# Fitting a nanobody to an FCP1 homology domain

Charged and polar side chains are awkward things to bind, because a partner that strips away their water has to offer something in return. The site in question, on an FCP1 homology domain-containing protein from Flavobacteriaceae, mixed acidic, basic and amide groups with exposed aromatic rings, mostly on loops.

The target sequence was: MHKTVQNIILGRNKLCLLDLDHTLIYGSYAPTEKTELLFEHSQYLKVYKRPFVEEFIDFLNHFYTHIIVYTTAKKDYANRICNDLGIHALKILTRQDCKQKNNTYYKMFKSEWAKTYNSIHIVDDSPNVWLDTEYYDKQITFVVPKEFRGEADDMELLKLKELIKNIQILSKKVRLHSLLLHGIIP

The starting binder was a 125-residue nanobody: QVQLVESGGGSVQAGGSLRLSCAASGKTSSLKVMGWFRQAPGKEREGVAALFPSSGNTYYADSVKGRFTVSLDNAKNTVYLQMNSLKPEDTALYYCAADDSPPGRRFEAYNYDYWGQGTQVTVSA

Co-folded model of the target and the binder:
């Protein structure tokens, strides 16, 4: 069995397109404490971690071939978050990388990602901000957490981790069945 | 490099009106969005209205649509918030905010770099 067939079965060329605000963290001006603090951006703006975010990031760093962060946040803010959370991002795309249309920013899916990766997960609480994804529905899976706003009892990232694992298990079964059906493997 | 100073706050009975002003000074030509936020004691700072100077487009939170109007006087570098049909739930400290780039989420306070000190609006039943 060639390395190409093994990579298909195991799904080794996996890309995570990862959001920040409301997915992993929440920037709050409220005077009362929310969940665990990541950092104070200013005297008034505090950035809070979503519960279990470190476990989730560790999982993402090992599960995917590459992580690309794609956020509508400004560059310095996004870089600080990625650094403080320990995200091993191949690239960090920020507000200046988004397309503006009618005073709304959109995230543009890039065709070279579809050429490079055989499985692409978009982890974002706002899937409707993504453009140019409709032609790649066999490769793209949207993994959509609930919007995070600082709730200390939020369990969403644990659910998302299990969801991602289940997507891979099902994908492996489907790929193996196809390979067996077409006589590529015994 | 941008300073924002609010004025026009005060006390009013429900059903009344107030007009807030926000005078901008400094490097104001760089501003791509201007708006109003409000914060009640112990609560999150929430977006109320946003205006984009280049297009003149305005956006409003659902709770104020039809009652509040944001406008800009370019000659004075002043943004206004006309508040009509005021309700006790409009009671809050109102902040002027601005940024040199349009935000992805226009009503999230973490997207704005420039802030005024705030002006109090109190609406009594």
């Amino acid at each position: 069995m060639h390395k190409t067939v093994q990579n298909i079965i195991l799904g080794r060329n996996k890309l995570c397109l990862l959001d920040l605000d409301h997915t992993l963290i929440y920037g709050s001006y409220a005077p009362t404490e929310k969940t665990e603090l990541l950092f104070e951006h200013s005297q008034y703006l505090k950035v809070y971690k979503r519960p279990f975010v470190e476990e989730f990031i560790d999982f993402l760093n090992h599960f995917y071939t590459h992580i690309i962060v794609y956020t509508t946040a400004k560059k310095d803010y996004a870089n600080r978050i990625c650094n403080d959370l320990g995200i091993h991002a191949l690239k960090i795309l920020t507000r200046q990388d988004c397309k503006q249309k009618n005073n709304t920013y959109y995230k543009m899916f890039k065709s070279e990602w579809a050429k490079t990766y055989n499985s692409i997960h978009i982890v974002d609480d706002s899937p409707n901000v993504w453009l140019d994804t409709e032609y790649y529905d066999k490769q793209i899976t949207f993994v959509v957490p609930k919007e995070f706003r600082g709730e200390a009892d939020d369990m969403e990232l644990l659910k998302l981790k299990e969801l991602i694992k289940n997507i891979q298990i099902l994908s492996k079964k489907v790929r193996l069945h196809s390979l067996l059906l077409h006589g590529i493997i015994p | 490099q941008v300073q924002l100073v609010e004025s026009g706050g005060g006390s009013v009975q429900a059903g009344g009106s107030l007009r807030l002003s926000c005078a901008a000074s400094g490097k104001t030509s760089s501003l791509k969005v201007m708006g109003w936020f409000r914060q009640a004691p112990g609560k999150e700072r929430e977006g109320v209205a946003a205006l984009f100077p280049s297009s003149g487009n305005t956006y409003y939170a659902d709770s104020v649509k039809g009652r509040f109007t944001v406008s800009l006087d370019n000659a004075k570098n002043t943004v206004y918030l006309q508040m009509n049909s005021l309700k006790p739930e409009d009671t809050a400290l109102y902040y002027c905010a601005a940024d040199d780039s349009p935000p992805g989420r226009r009503f999230e306070a973490y997207n704005y770099d420039y802030w005024g000190q705030g002006t109090q609006v109190t609406v009594s039943a």

All structures and outcomes here came from model predictions, so experiments could tell a different story. Residues are numbered sequentially along each chain, without an antibody numbering scheme. Each round made one mutation in the baseline, meaning the best design up to that point.

## CDR3 from target H22 to R95

Round 1 changed Y to T at position 110, and the modelled interaction became much weaker. The binder's tyrosine had rested against target D21, H22, G27 and L45 and hydrogen-bonded to H22. With threonine, the complex could not be placed reliably. Threonine keeps a hydroxyl, but probably lacked the reach and surface to stand in for the ring.

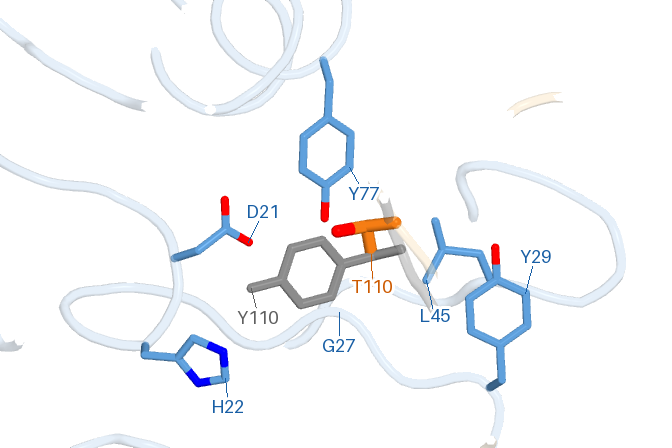
Y to T at position 110 near target D21, H22, G27 and L45, with the old side chain in gray, the new one in orange and target residues in blue. These views use one predicted model apiece and draw its polar contacts as dashes; the text goes by what most predictions agree on, which may be fewer bonds.

Round 2 tried Y to A at position 110, which also weakened the modelled interaction sharply. No trustworthy pose emerged. A methyl group offers neither the broad face nor the hydrogen bond that tyrosine had presented to target H22, and it presumably left that space unfilled.

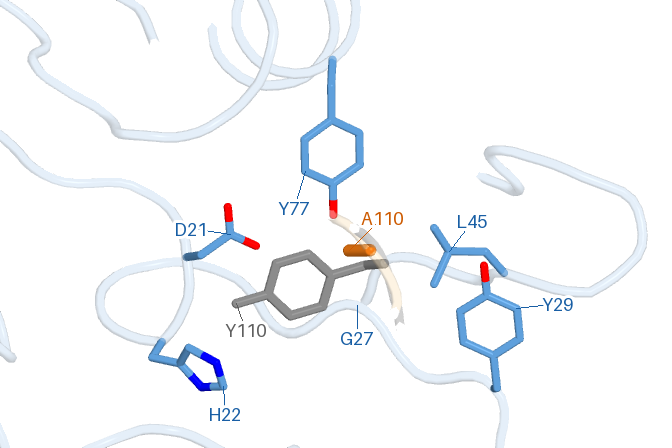
Y to A at position 110, shown with target D21, H22, G27 and L45.

In round 3, Y to D at position 112 left the modelled interaction far weaker. This CDR3 tyrosine had only grazed target Y29, so its contacts do not explain the result, and the variant's pose was uncertain. The ring may have helped support the loop itself.

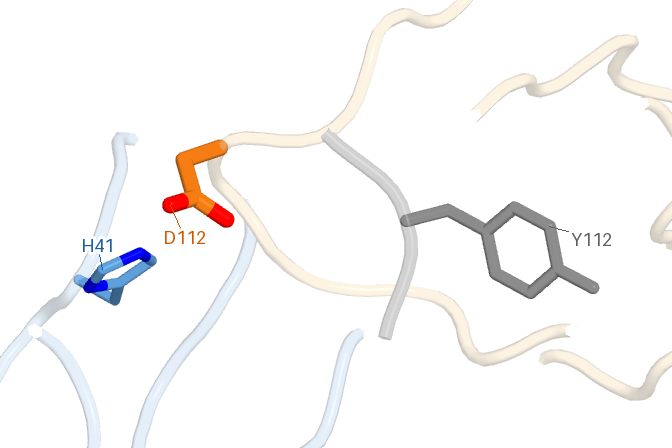
Y to D at position 112 beside target H41, with the variant laid onto the earlier design's pose.

Round 4 replaced P with E at position 103, and the modelled interaction lost a great deal of strength. The proline had merely brushed target R95, N103 and Y105, and glutamate gave no dependable pose. Proline restricts the backbone, so a loss of loop shape is a plausible cause, though the new charge could also have mattered.

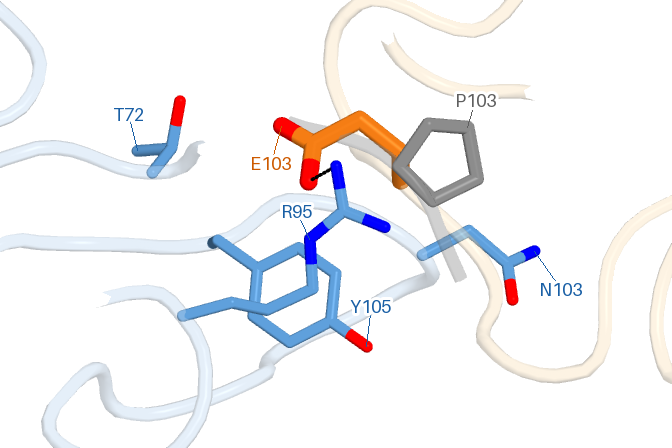
P to E at position 103 among target T72, R95, N103 and Y105.

With D to L at position 99, round 5 produced a much weaker modelled interaction. The aspartate had formed salt bridges with target K74 and R95. Leucine is similar in shape but cannot balance those positive charges, which may be why no convincing pose was found.

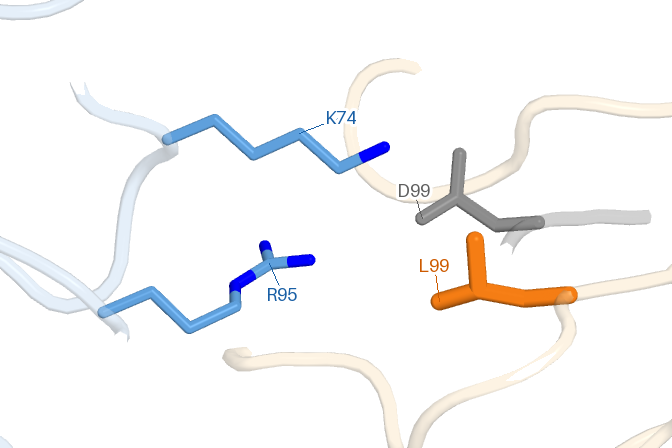
D to L at position 99, with target K74 and R95.

Round 6 changed S to T at position 101, and the modelled interaction stayed about the same. Threonine kept serine's hydrogen bond to target R95 and added close contact with it. Elsewhere, binder D100 lost its salt bridge to target K74, and binder E44 its packing against target Y26. Gains and losses may have cancelled, and serine stayed in the baseline.

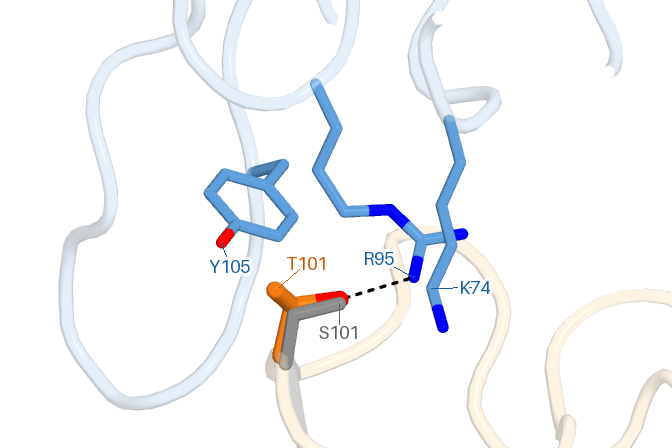
S to T at position 101 near target K74, R95 and Y105.

Round 7 put W in place of D at position 99, and the modelled interaction weakened greatly. An indole can stack against a cation, but no reliable pose arose to replace the salt bridges with target K74 and R95. Together with the leucine result, this suggested that the spot preferred a carboxylate to a hydrophobic group.

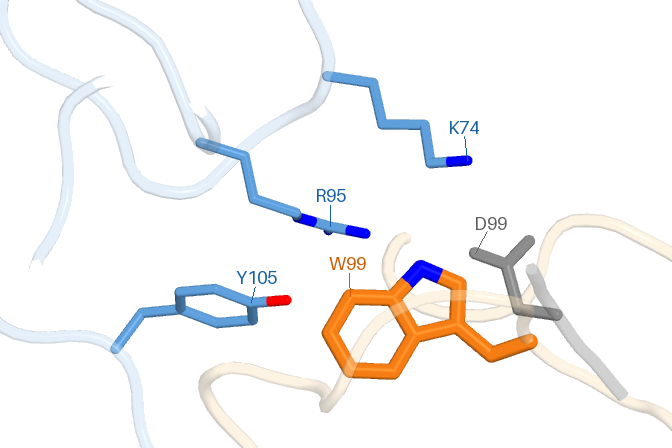
D to W at position 99, drawn with target K74, R95 and Y105.

## CDR2 and CDR3 beside target N103 and Y29

Round 8 changed S to K at position 55 in CDR2, making the modelled interaction far weaker. Serine had hydrogen-bonded to target N103, whereas lysine found no lasting partner. Binder N57 lost its bond to N103 too, and framework residue E44 exchanged contacts with target S28 and Y29 for a salt bridge to K34. Binder S101 gained a bond to target Y105. The long, positive side chain seemed to unsettle the interface well beyond its own position.

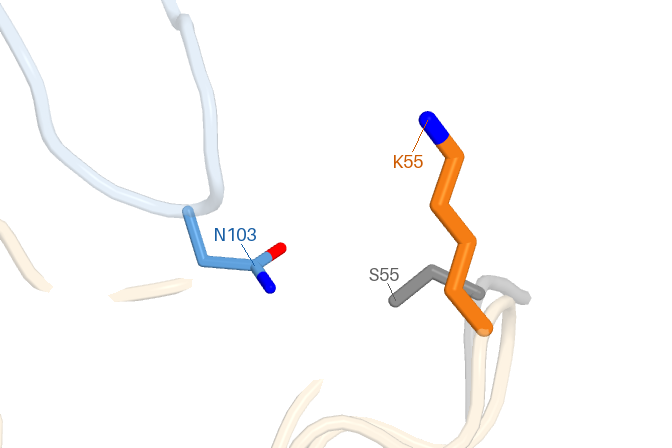
S to K at position 55 next to target N103.

Round 9 tested Y to H at position 110, and a much weaker modelled interaction followed. Histidine is aromatic and can hydrogen-bond, yet the pose was again uncertain. Its smaller, more polar ring probably could not cover target D21, H22, G27 and L45 as tyrosine had.

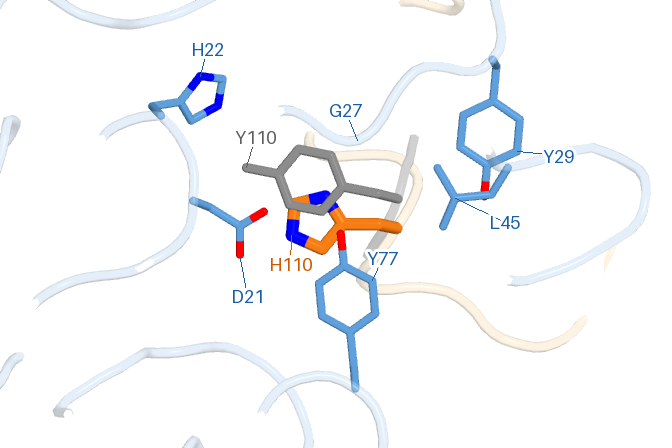
Y to H at position 110, shown against target D21, H22, G27 and L45.

In round 10, A to S at position 109 weakened the modelled interaction severely. Alanine's methyl had sat against target Y29, and the serine variant could not be positioned with confidence. A hydroxyl in that spot may have lost its water without finding a partner, although this was a large effect for so small a change.

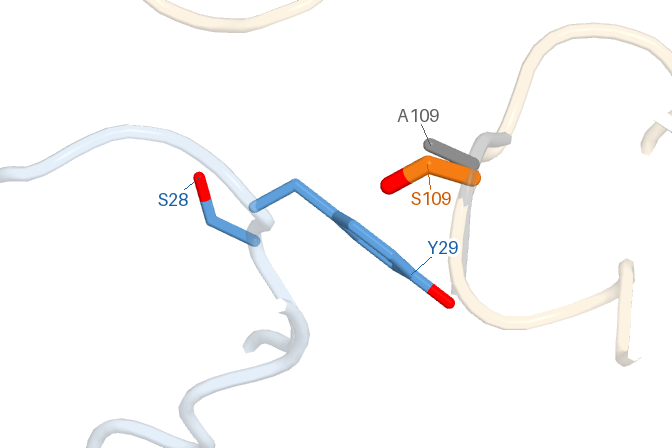
A to S at position 109 by target S28 and Y29.

Round 11 changed N to D at position 57, and the modelled interaction got stronger. Aspartate kept the hydrogen bond to target N103, while the backbone of binder G104 gained one to target T104. A carboxylate is a good acceptor for an amide NH, so it may have held N103 more firmly with almost no change in size. D57 joined the baseline.

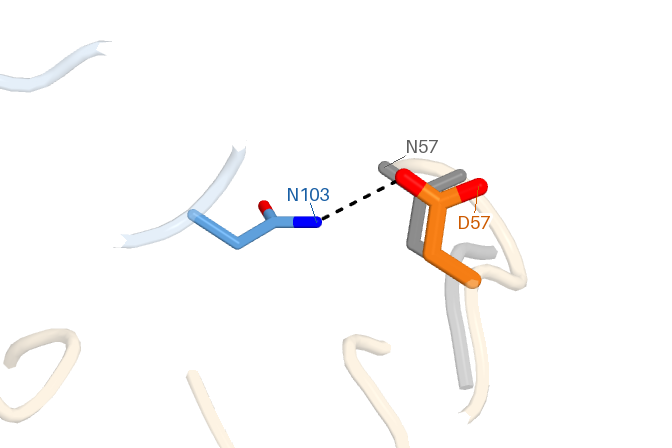
N to D at position 57 alongside target N103.

## The target surface from R95 to Y105

Round 12 swapped P for V at position 102, strengthening the modelled interaction. Proline had contacted target Q100 and Y105, with a backbone hydrogen bond to Y105. Valine lost that bond but spread its contact to target N103 and T104 as well. Its branched, nonpolar side chain apparently fitted this surface better, and it was carried forward.

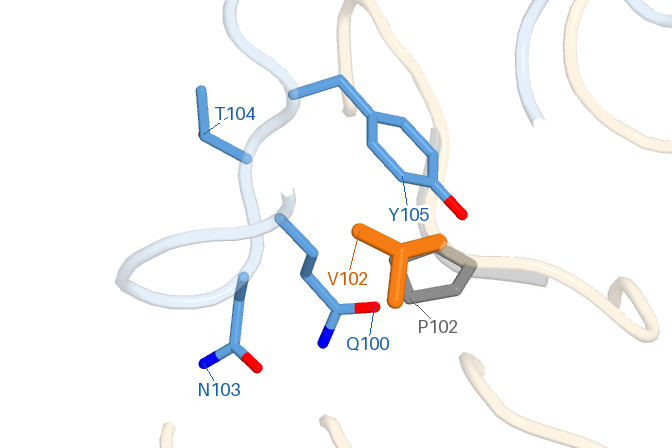
P to V at position 102 among target Q100, N103, T104 and Y105.

Round 13 made the mutation N to E at position 111, and the modelled interaction came out stronger. A neutral hydrogen bond to target R95 became a salt bridge, while binder D99 gave up its own bridge to R95 and kept the one to K74. Each basic residue thus had its own acidic partner, a plausible source of the gain. The backbone of binder V102 also bonded to target R95 and Y105, and binder E44 settled against target Y29. E111 entered the baseline.

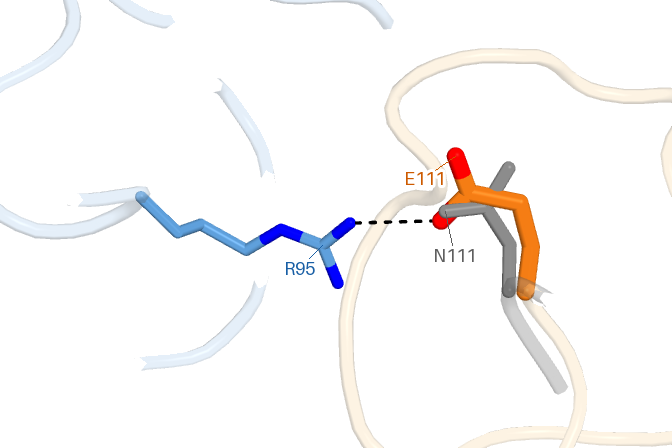
N to E at position 111 with target R95.

Round 14 changed Y to R at position 59, and the modelled interaction got weaker. This CDR2 tyrosine had both lain against target N103 and hydrogen-bonded to it, while arginine only bonded to its backbone. Binder V102 and G104 lost their backbone bonds to target R95 and T104, respectively. New contacts from binder P103 and R106 evidently did not compensate, suggesting that a flat ring suited N103 better than a flexible cation.

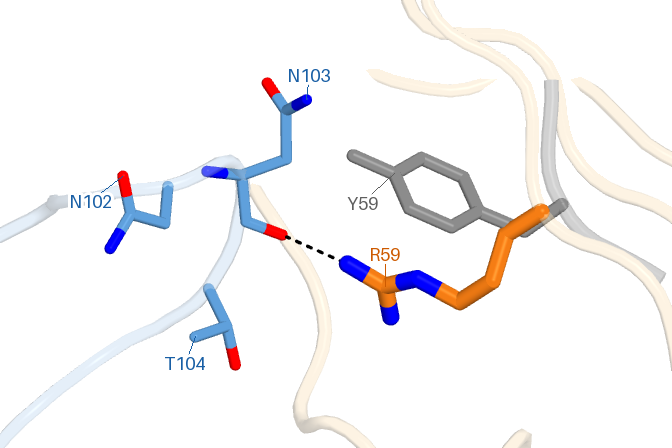
Y to R at position 59 near target N102, N103 and T104.

In round 15, S to G at position 55 left the modelled interaction essentially unchanged. In this baseline the serine was only in marginal contact with target N103, and glycine made no steady contact. Binder R106 moved its hydrogen bond from the backbone of target N102 to that of N103, and binder G104 and E44 lost contacts with target T104 and Y29. Serine was kept. Its hydroxyl looked dispensable here, hinting that lysine's earlier cost had come from bulk or charge.

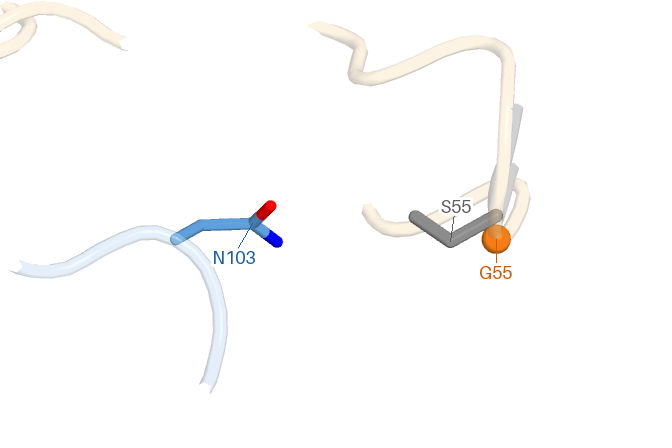
S to G at position 55 beside target N103.

## The region around target H22 and R149

Round 16 tried Y to Q at position 110, and the modelled interaction was far weaker. Glutamine still reached target L45 but lost D21, H22 and G27, including the hydrogen bond to H22. New contacts elsewhere, such as a salt bridge from binder E44 to target K34, did not make up the difference. As with threonine, alanine and histidine, the likely shortcoming was the absence of tyrosine's broad, hydroxyl-tipped ring.

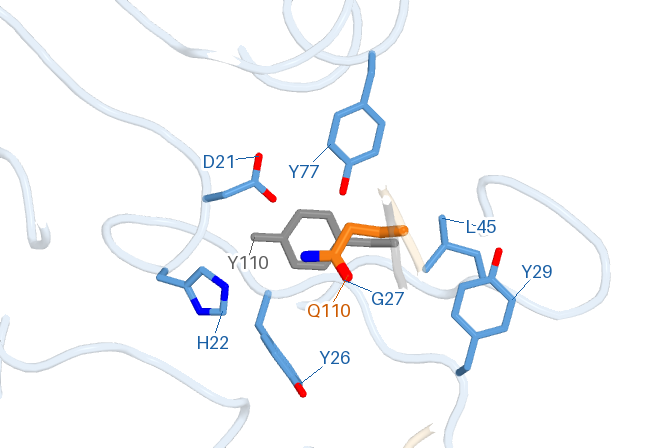
Y to Q at position 110, with target D21, H22, G27 and L45.

Round 17 shortened E to D at position 108, which weakened the modelled interaction. Both acids formed a salt bridge with target R149 while sitting near the like-charged E147. Aspartate even added a hydrogen bond to target H22, though binder E44 lost its packing against target Y29. These contacts do not clearly explain the decline; glutamate's extra reach may have allowed better geometry.

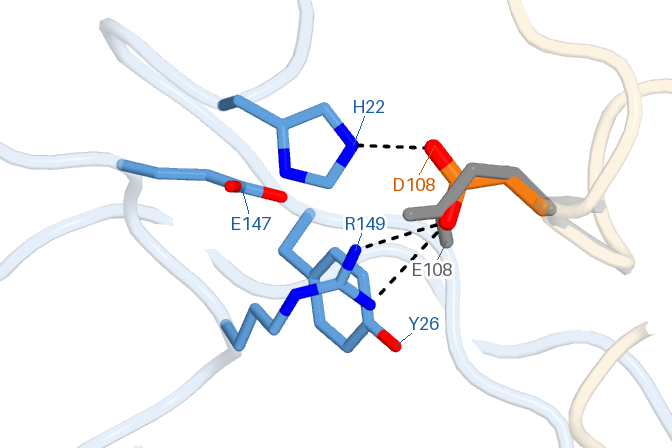
E to D at position 108 near target H22, E147 and R149.

## What this target wants from a binder

The best design came from round 13 and combined N to D at position 57, P to V at position 102 and N to E at position 111. Its modelled interaction was far stronger than the starting nanobody's, and its interface was predicted with confidence.

Its sequence was: QVQLVESGGGSVQAGGSLRLSCAASGKTSSLKVMGWFRQAPGKEREGVAALFPSSGDTYYADSVKGRFTVSLDNAKNTVYLQMNSLKPEDTALYYCAADDSVPGRRFEAYEYDYWGQGTQVTVSA

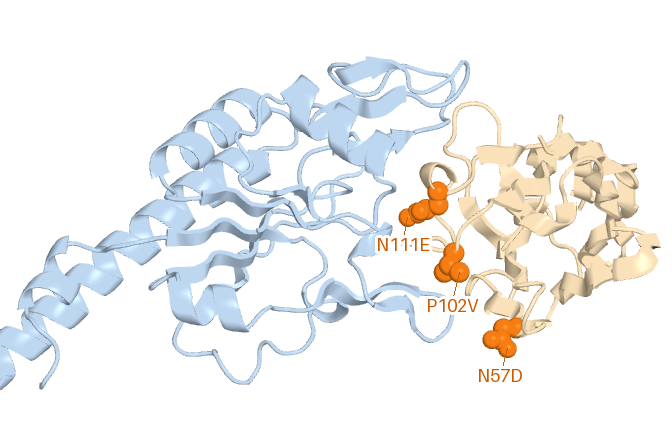
The whole final complex, with the target in pale blue, the binder in pale orange and the side chains that differ from the start as orange spheres.

The predictions favored an interface built around binder Y110, with its ring against target D21, H22, G27 and L45, and A109 as a small nonpolar neighbor to target Y29. They favored well-placed acids: binder D99 for target K74, E111 for R95, and the longer E108 for R149. Target N103 was best served by binder D57 and the ring of Y59, with V102 fitted against target Q100, N103 and Y105. Binder R105 paired with target D125 and E147, and framework residues Q39, E44, R45 and W115 surrounded target Y29, but none of these was mutated.

The predictions argued against smaller or more polar residues at binder position 110, hydrophobic ones at 99, serine at 109, and positive charges at 55 or 59. They also warned against replacing binder P103 or Y112 with acids, despite how little either touched the target. Threonine at 101 and glycine at 55 were tolerated without benefit. Overall, they favored keeping the binder's aromatic residues while refining charge and fit along the target's R95 to Y105 surface.